The target was a bacterial DUF1330 domain-containing protein, of which the sequence shown may be a single domain. The binding site lay on a mainly helical surface, where acidic and neutral polar side chains stood alongside small nonpolar ones. The binder was a nanobody (VHH) of 112 residues, numbered sequentially along the chain rather than by an antibody convention.

Target sequence: MTALIVIELTVKNGDKLKEYSAQTPAILKKFNGELLIKGKTSQLHDSANLSPAYDTMVVFQFPSKEDASAWYNSPEYQELLGLRDEAMSSTFKLLA

Starting nanobody: EVQLVESGGGLVQAGGSLRLSCVASGISISDNVMAWYRQPPGNERDWVATIVGSRTYYADSVKGRFTVSRDNAKNTLYLQMNSLEPEDTATYYCWDSKAKIWGQGTLVTVSS

All structures and binding effects described here came from computation, and none was measured.

In the starting complex, the nanobody's CDR2 residues V52, R55 and Y57 gathered around target E66, D67 and A70. V33 of CDR1 rested on target S69 and N73. From CDR3, W95, S97 and K100 met target P75, N73 and Q78, respectively. Framework residues Y37 and W102 also lay against P75, and Y37 formed a hydrogen bond with target E76. Each variant was built from the best design so far, the incumbent, and compared with it.

## Variant 1: V52F

Following V52F in CDR2, predicted binding to the target was reduced. The valine had rested against target E66 and A70, whereas with phenylalanine no reliable bound arrangement emerged. A plausible inference was that a rigid aromatic ring needed more room than existed so close to the helix. The starting design remained the incumbent.

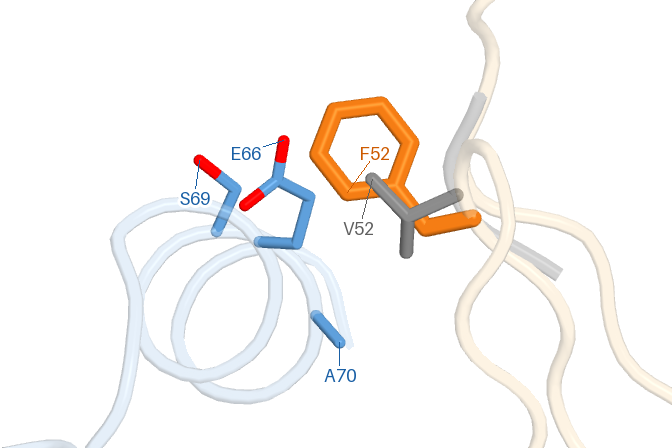
V52F is shown near target E66, S69 and A70, with the old side chain gray, the new one orange and target residues blue. The close-ups each come from a single predicted structure, whose polar contacts are dashed; only those that persist from model to model count as bonds in the text.

## Variant 2: R55K

With R55K, also in CDR2, the nanobody was predicted to bind more tightly than the incumbent. Arginine had lain against target E66. Lysine preserved that contact and added a hydrogen bond to target S64. Both side chains offered a positive charge to an acidic region, but the compact amino group of lysine may have been easier to place than the broad guanidinium of arginine. K55 was carried forward.

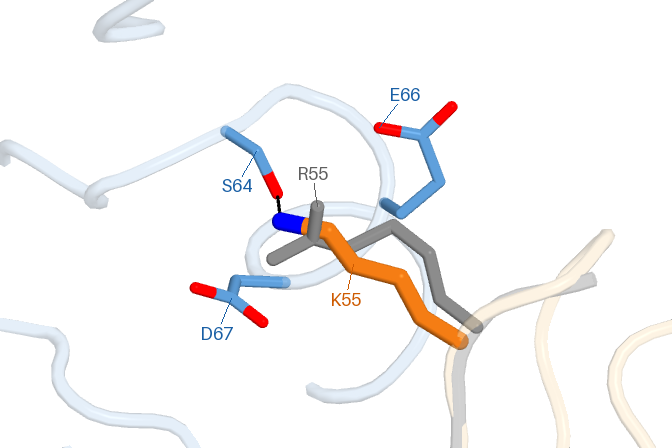
R55K is shown with target S64, E66 and D67.

## Variant 3: S97N

For the CDR3 mutation S97N, the computed verdict was greatly weakened binding. Serine had touched target N73, and the asparagine variant could not be placed on the target with confidence. Although two amides can in principle exchange hydrogen bonds, the larger side chain may have crowded the interface or disturbed its own loop. S97 was retained.

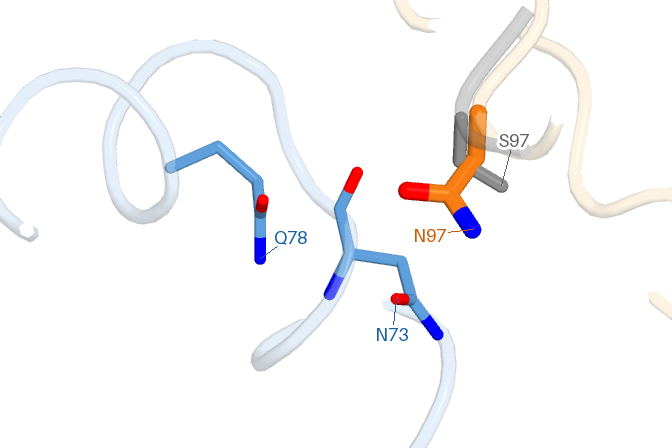
S97N is shown with target N73 and Q78.

## Variant 4: Y57W

Incorporating Y57W in CDR2 was predicted to boost affinity. In the incumbent, tyrosine had touched target D67 and formed a hydrogen bond with it. Tryptophan kept both interactions while spreading across target F31, E66 and A70, and the nanobody's W47 also came to rest on F31.

The indole ring seemed well suited to this mixed surface, since it combined a hydrogen-bond donor for the aspartate with a broad face for covering nonpolar atoms. The W57 variant became the incumbent.

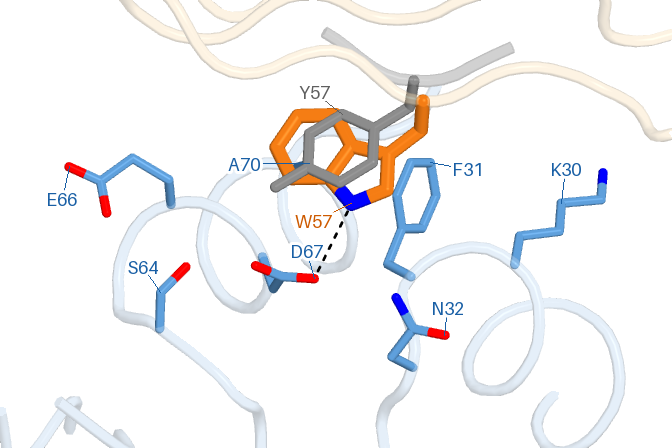
Y57W is shown among target residues including F31, E66, D67 and A70.

## Variant 5: V33E

The V33E variant, altered in CDR1, suffered a large loss of predicted affinity. Valine had fitted against target S69, A70 and N73, but glutamate left the complex without a dependable geometry. A carboxylate gives up favorable contacts with water on entering an interface and needs well-placed donors in return. With the neighboring CDR2 loop as it then stood, that compensation may have been out of reach. The mutation was not adopted in this round.

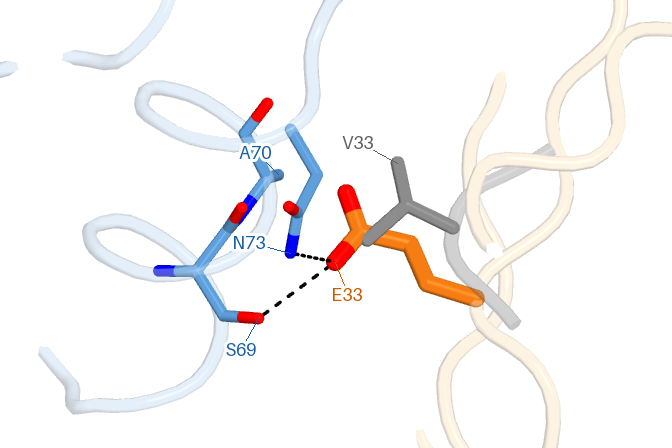
V33E is shown with target S69, A70 and N73.

## Variant 6: S54T

The modelling suggested that S54T left affinity about where it had been. Neither serine nor threonine at this CDR2 position made a lasting contact with the target, so the added methyl group had no evident partner. The incumbent stayed in place.

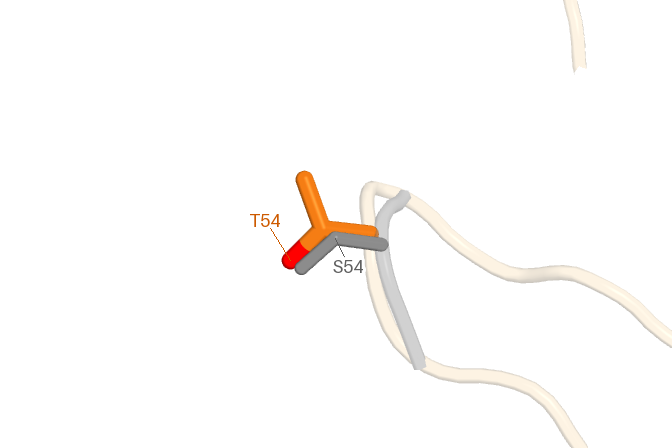
S54T is shown with no target residue near enough to be drawn.

## Variant 7: V52S

Following V52S, predicted binding was essentially unaltered. Serine kept valine's contact with target E66 and gained a hydrogen bond to its backbone, but no longer reached A70. Elsewhere, the nanobody's W47 left target F31, and K55 lost its hydrogen bond to target S64. The new polar interaction appeared to be offset by these losses, and V52 stayed in the incumbent.

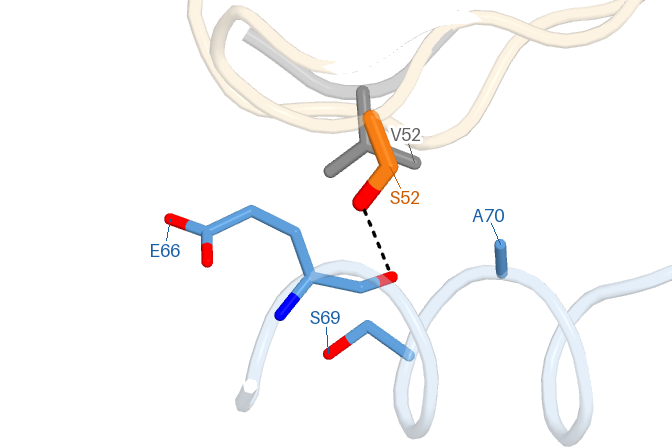
V52S is shown with target E66, S69 and A70.

## Variant 8: V52G

With V52G, the nanobody was computed to bind more tightly than the incumbent. Where valine had leaned on target E66 and A70, glycine only grazed E66, and the nanobody's V33 also lost touch with target S69.

The contacts alone did not explain the gain. Since phenylalanine had fared worse and serine about the same, clearance or backbone freedom may have mattered more here than side-chain contact. G52 was carried forward.

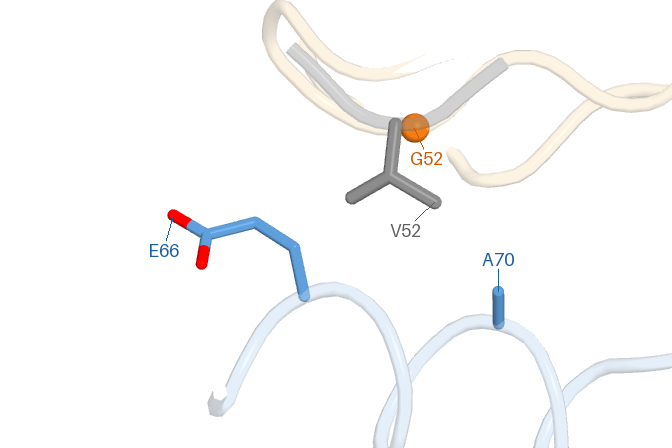
V52G is shown with target E66 and A70.

## Variant 9: W57Y

For the reversion W57Y, the prediction was weaker binding than the incumbent's. Tyrosine still touched target F31, D67 and A70 and kept the hydrogen bond to D67. It lacked tryptophan's contact with E66, however, and the nanobody's W47 again separated from F31.

Nanobody S54 gained hydrogen bonds to target E66 through both backbone and side chain, apparently without making up the difference. The larger ring was thus favored with either valine or glycine at position 52, and W57 was kept.

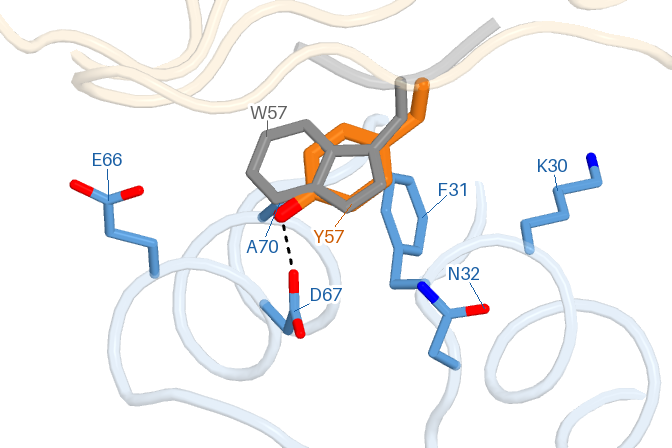
W57Y is shown among target residues including F31, E66, D67 and A70.

## Variant 10: S97T

Incorporating S97T was predicted to reduce affinity sharply. Serine had sat against target N73, while threonine yielded no trustworthy complex. The hydroxyl was conserved and only a methyl group added. Together with the asparagine result, this suggested that the position had little tolerance for extra bulk, whether because of the target or the shape of CDR3. Serine remained.

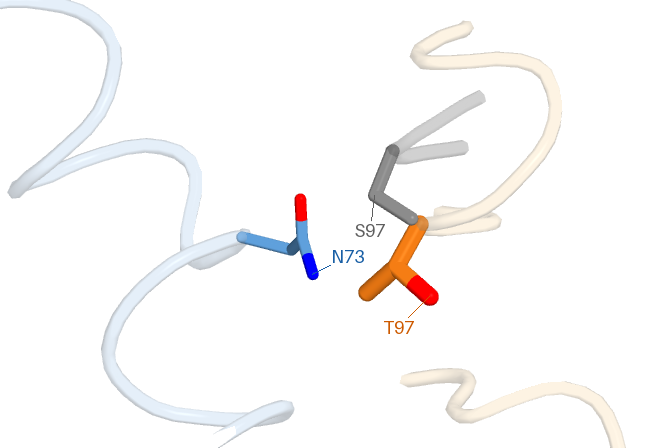
S97T is shown with target N73.

## Variant 11: V33E, G53E and S54T

The variant combining V33E in CDR1 with G53E and S54T in CDR2 gained predicted affinity. V33 had touched target A70 and N73. E33 instead lay against S69 and A70 and formed hydrogen bonds with S69 and N73, whose hydroxyl and amide groups were suitable donors for a carboxylate.

Nanobody positions 53 and 54 had previously made no persistent contact. Now the backbones of E53, T54 and K55 all formed hydrogen bonds with target E66, as did the T54 side chain. Such an arrangement can cradle an acidic group in a turn of the loop. There were possible costs: E53 brought its own negative charge close to E66, and nanobody S97 lost contact with target N73.

No single mutation could be credited. On an earlier incumbent that still carried V52, V33E alone had been strongly unfavorable and S54T alone neutral, while G53E was never tried separately. The fit of E33 therefore seemed to depend on its surroundings, possibly including G52. All three mutations were carried forward.

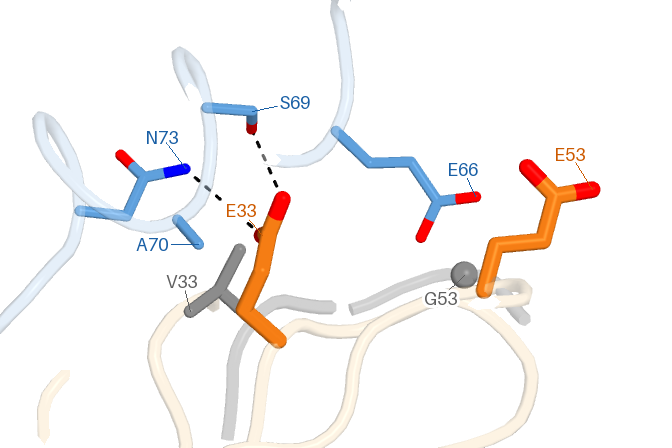
V33E and G53E are shown with target E66, S69, A70 and N73.

## Variant 12: S28T, S30D and N32H

The calculations suggested that S28T, S30D and N32H, made together in the nanobody's CDR1, left affinity roughly as before. None of these positions engaged the target consistently before or after mutation, which probably explained why even an added charge mattered little. The mutations were not kept.

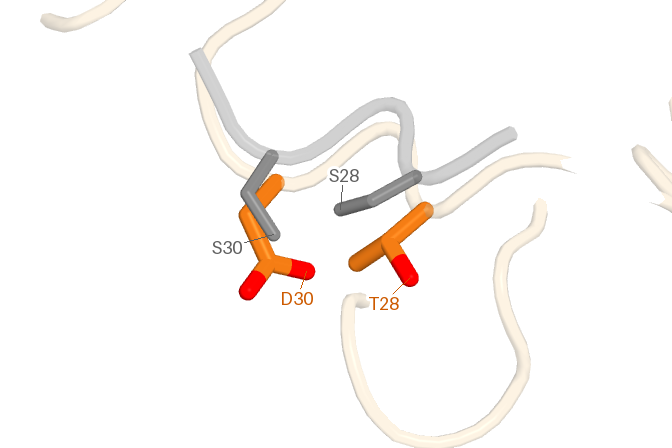
Nanobody mutations S28T and S30D are shown with no target residue in drawing range.

## Variant 13: W95S

Following W95S in CDR3, predicted binding was greatly reduced. Tryptophan had lain against target P75, a pairing in which an aromatic face can accommodate the proline ring. Serine made no stable contact with the target.

The effects extended to nanobody E33, which lost its hydrogen bonds to target S69 and N73 and its packing against S69. A new contact between nanobody K55 and target D67 was evidently little compensation. W95, which may have helped to position the neighboring interface, was retained.

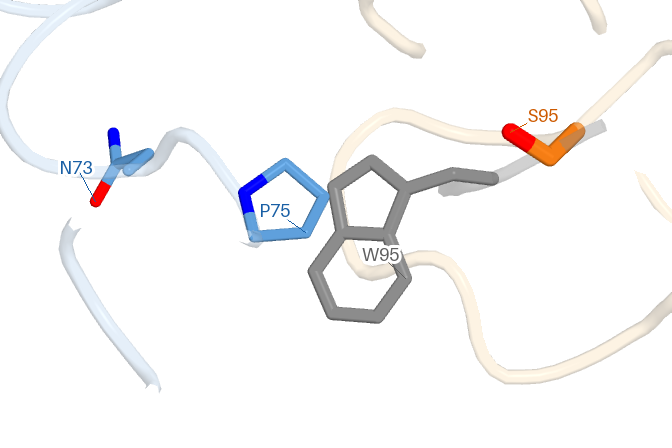
W95S is shown with target N73 and P75.

## Variant 14: S28T

With S28T alone, the nanobody was predicted to be on a par with the incumbent. Neither residue held a contact with the target, in keeping with the neutral result of the combined CDR1 variant. The incumbent was unchanged.

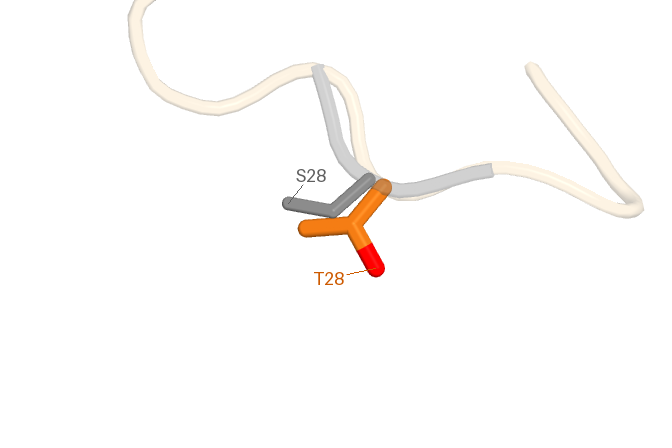
S28T is shown without target residues, since none lay close enough.

## Variant 15: T50Q

For T50Q in CDR2, the computed verdict was weakened binding. Threonine had touched target F31. The longer glutamine kept that contact, reached target S74 and formed a hydrogen bond with the backbone of target A70. Nanobody E33 and W95 also gained packing against target N73, and nanobody A35 against target P75.

However, E33 lost its hydrogen bonds to target S69 and N73. The added contacts may therefore have come at the expense of a well-satisfied carboxylate, a poor exchange within an interface. T50 was kept.

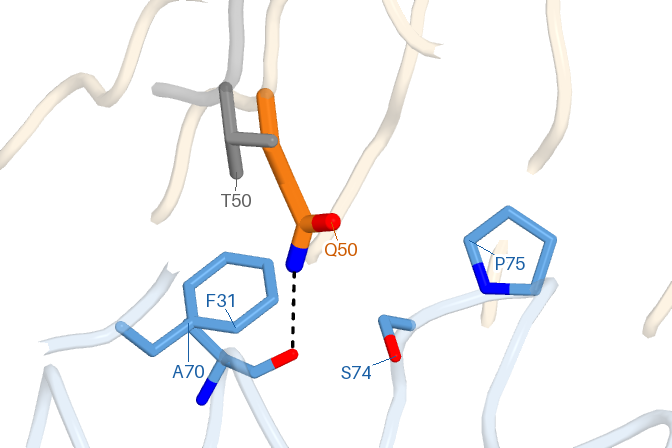
T50Q is shown with target F31, A70, S74 and P75.

## Variant 16: W95M

Incorporating W95M was predicted to lower affinity substantially. Methionine still touched target P75, as tryptophan had, and nanobody K100 gained packing against target Q78, but nanobody E33 lost its hydrogen bond to target S69.

These modest contact changes did not fully account for so large an effect. Taken with W95S, the result suggested that a flexible hydrophobic chain could not replace the size and rigid face of the indole. W95 stayed.

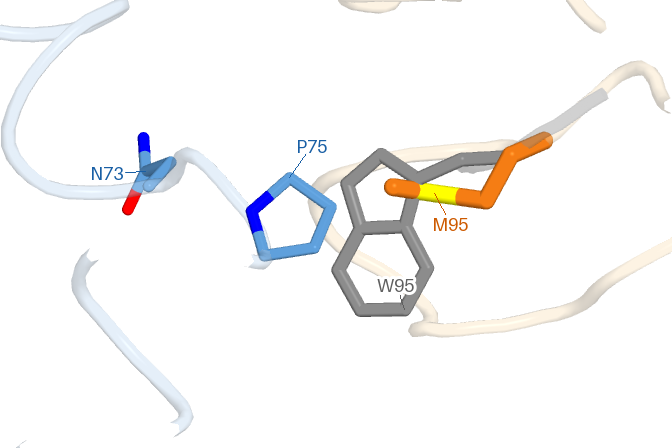
W95M is shown with target N73 and P75.

## Variant 17: T50K

The T50K variant lost much of its predicted affinity. Threonine had rested on target F31, whereas lysine gave no credible binding arrangement. As with glutamine, a longer side chain may have disturbed a closely fitted region, and lysine would also have put a charge beside a nonpolar ring. The incumbent was retained.

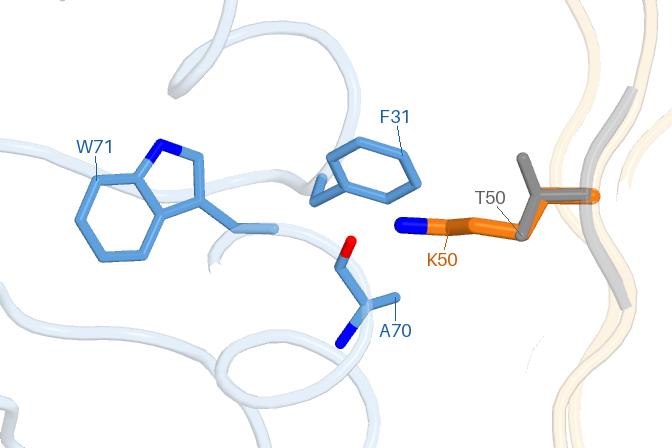
T50K, laid onto the earlier design's pose, is shown with target F31, A70 and W71.

## The resulting design

The best design overall was variant 11, which differed from the start by V33E, V52G, G53E, S54T, R55K and Y57W. Its predicted binding was far better than that of the starting nanobody, and its interface was modelled with confidence.

Final nanobody: EVQLVESGGGLVQAGGSLRLSCVASGISISDNEMAWYRQPPGNERDWVATIGETKTWYADSVKGRFTVSRDNAKNTLYLQMNSLEPEDTATYYCWDSKAKIWGQGTLVTVSS

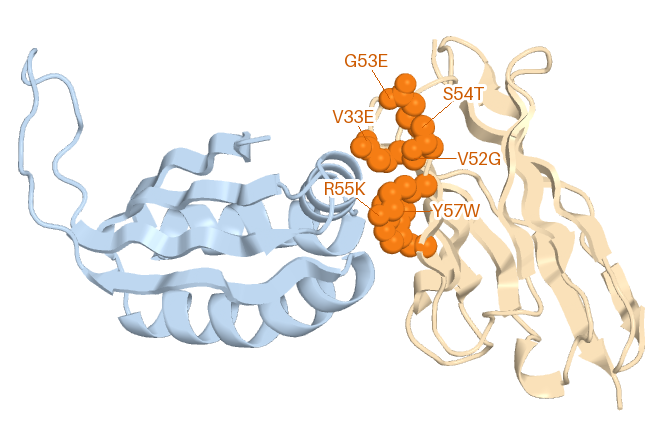
The whole final complex is shown with the target pale blue, the nanobody pale orange and the side chains that differ from the start as orange spheres.

## What the target favored

The predictions favored aromatic cover for the target's nonpolar patches. Around target P75, this came from nanobody W95, for which neither serine nor methionine sufficed, together with the unvaried Y37 and W102. Around target F31, it came from W47 and W57, with a compact T50 alongside. Tryptophan was preferred to tyrosine at position 57, where it also supplied a hydrogen bond to target D67.

Polar target residues were best served by well-placed partners. E66 received hydrogen bonds from the nanobody backbone at positions 53 to 55 and from the T54 hydroxyl, while D67 formed a salt bridge with K55 in the final complex. Target E76 and Q78 were met by nanobody Y37 and K100. Target S69 and N73 paired with nanobody E33, although that glutamate was favored only in the company of G52, E53 and T54.

Elsewhere the predictions favored small residues, with glycine at nanobody position 52 and serine at 97, and they showed no benefit from the changes at 28, 30 and 32. They argued against added bulk at 50, 52 or 97, against a smaller side chain at 95, and against new contacts gained at the cost of the hydrogen bonds around E33.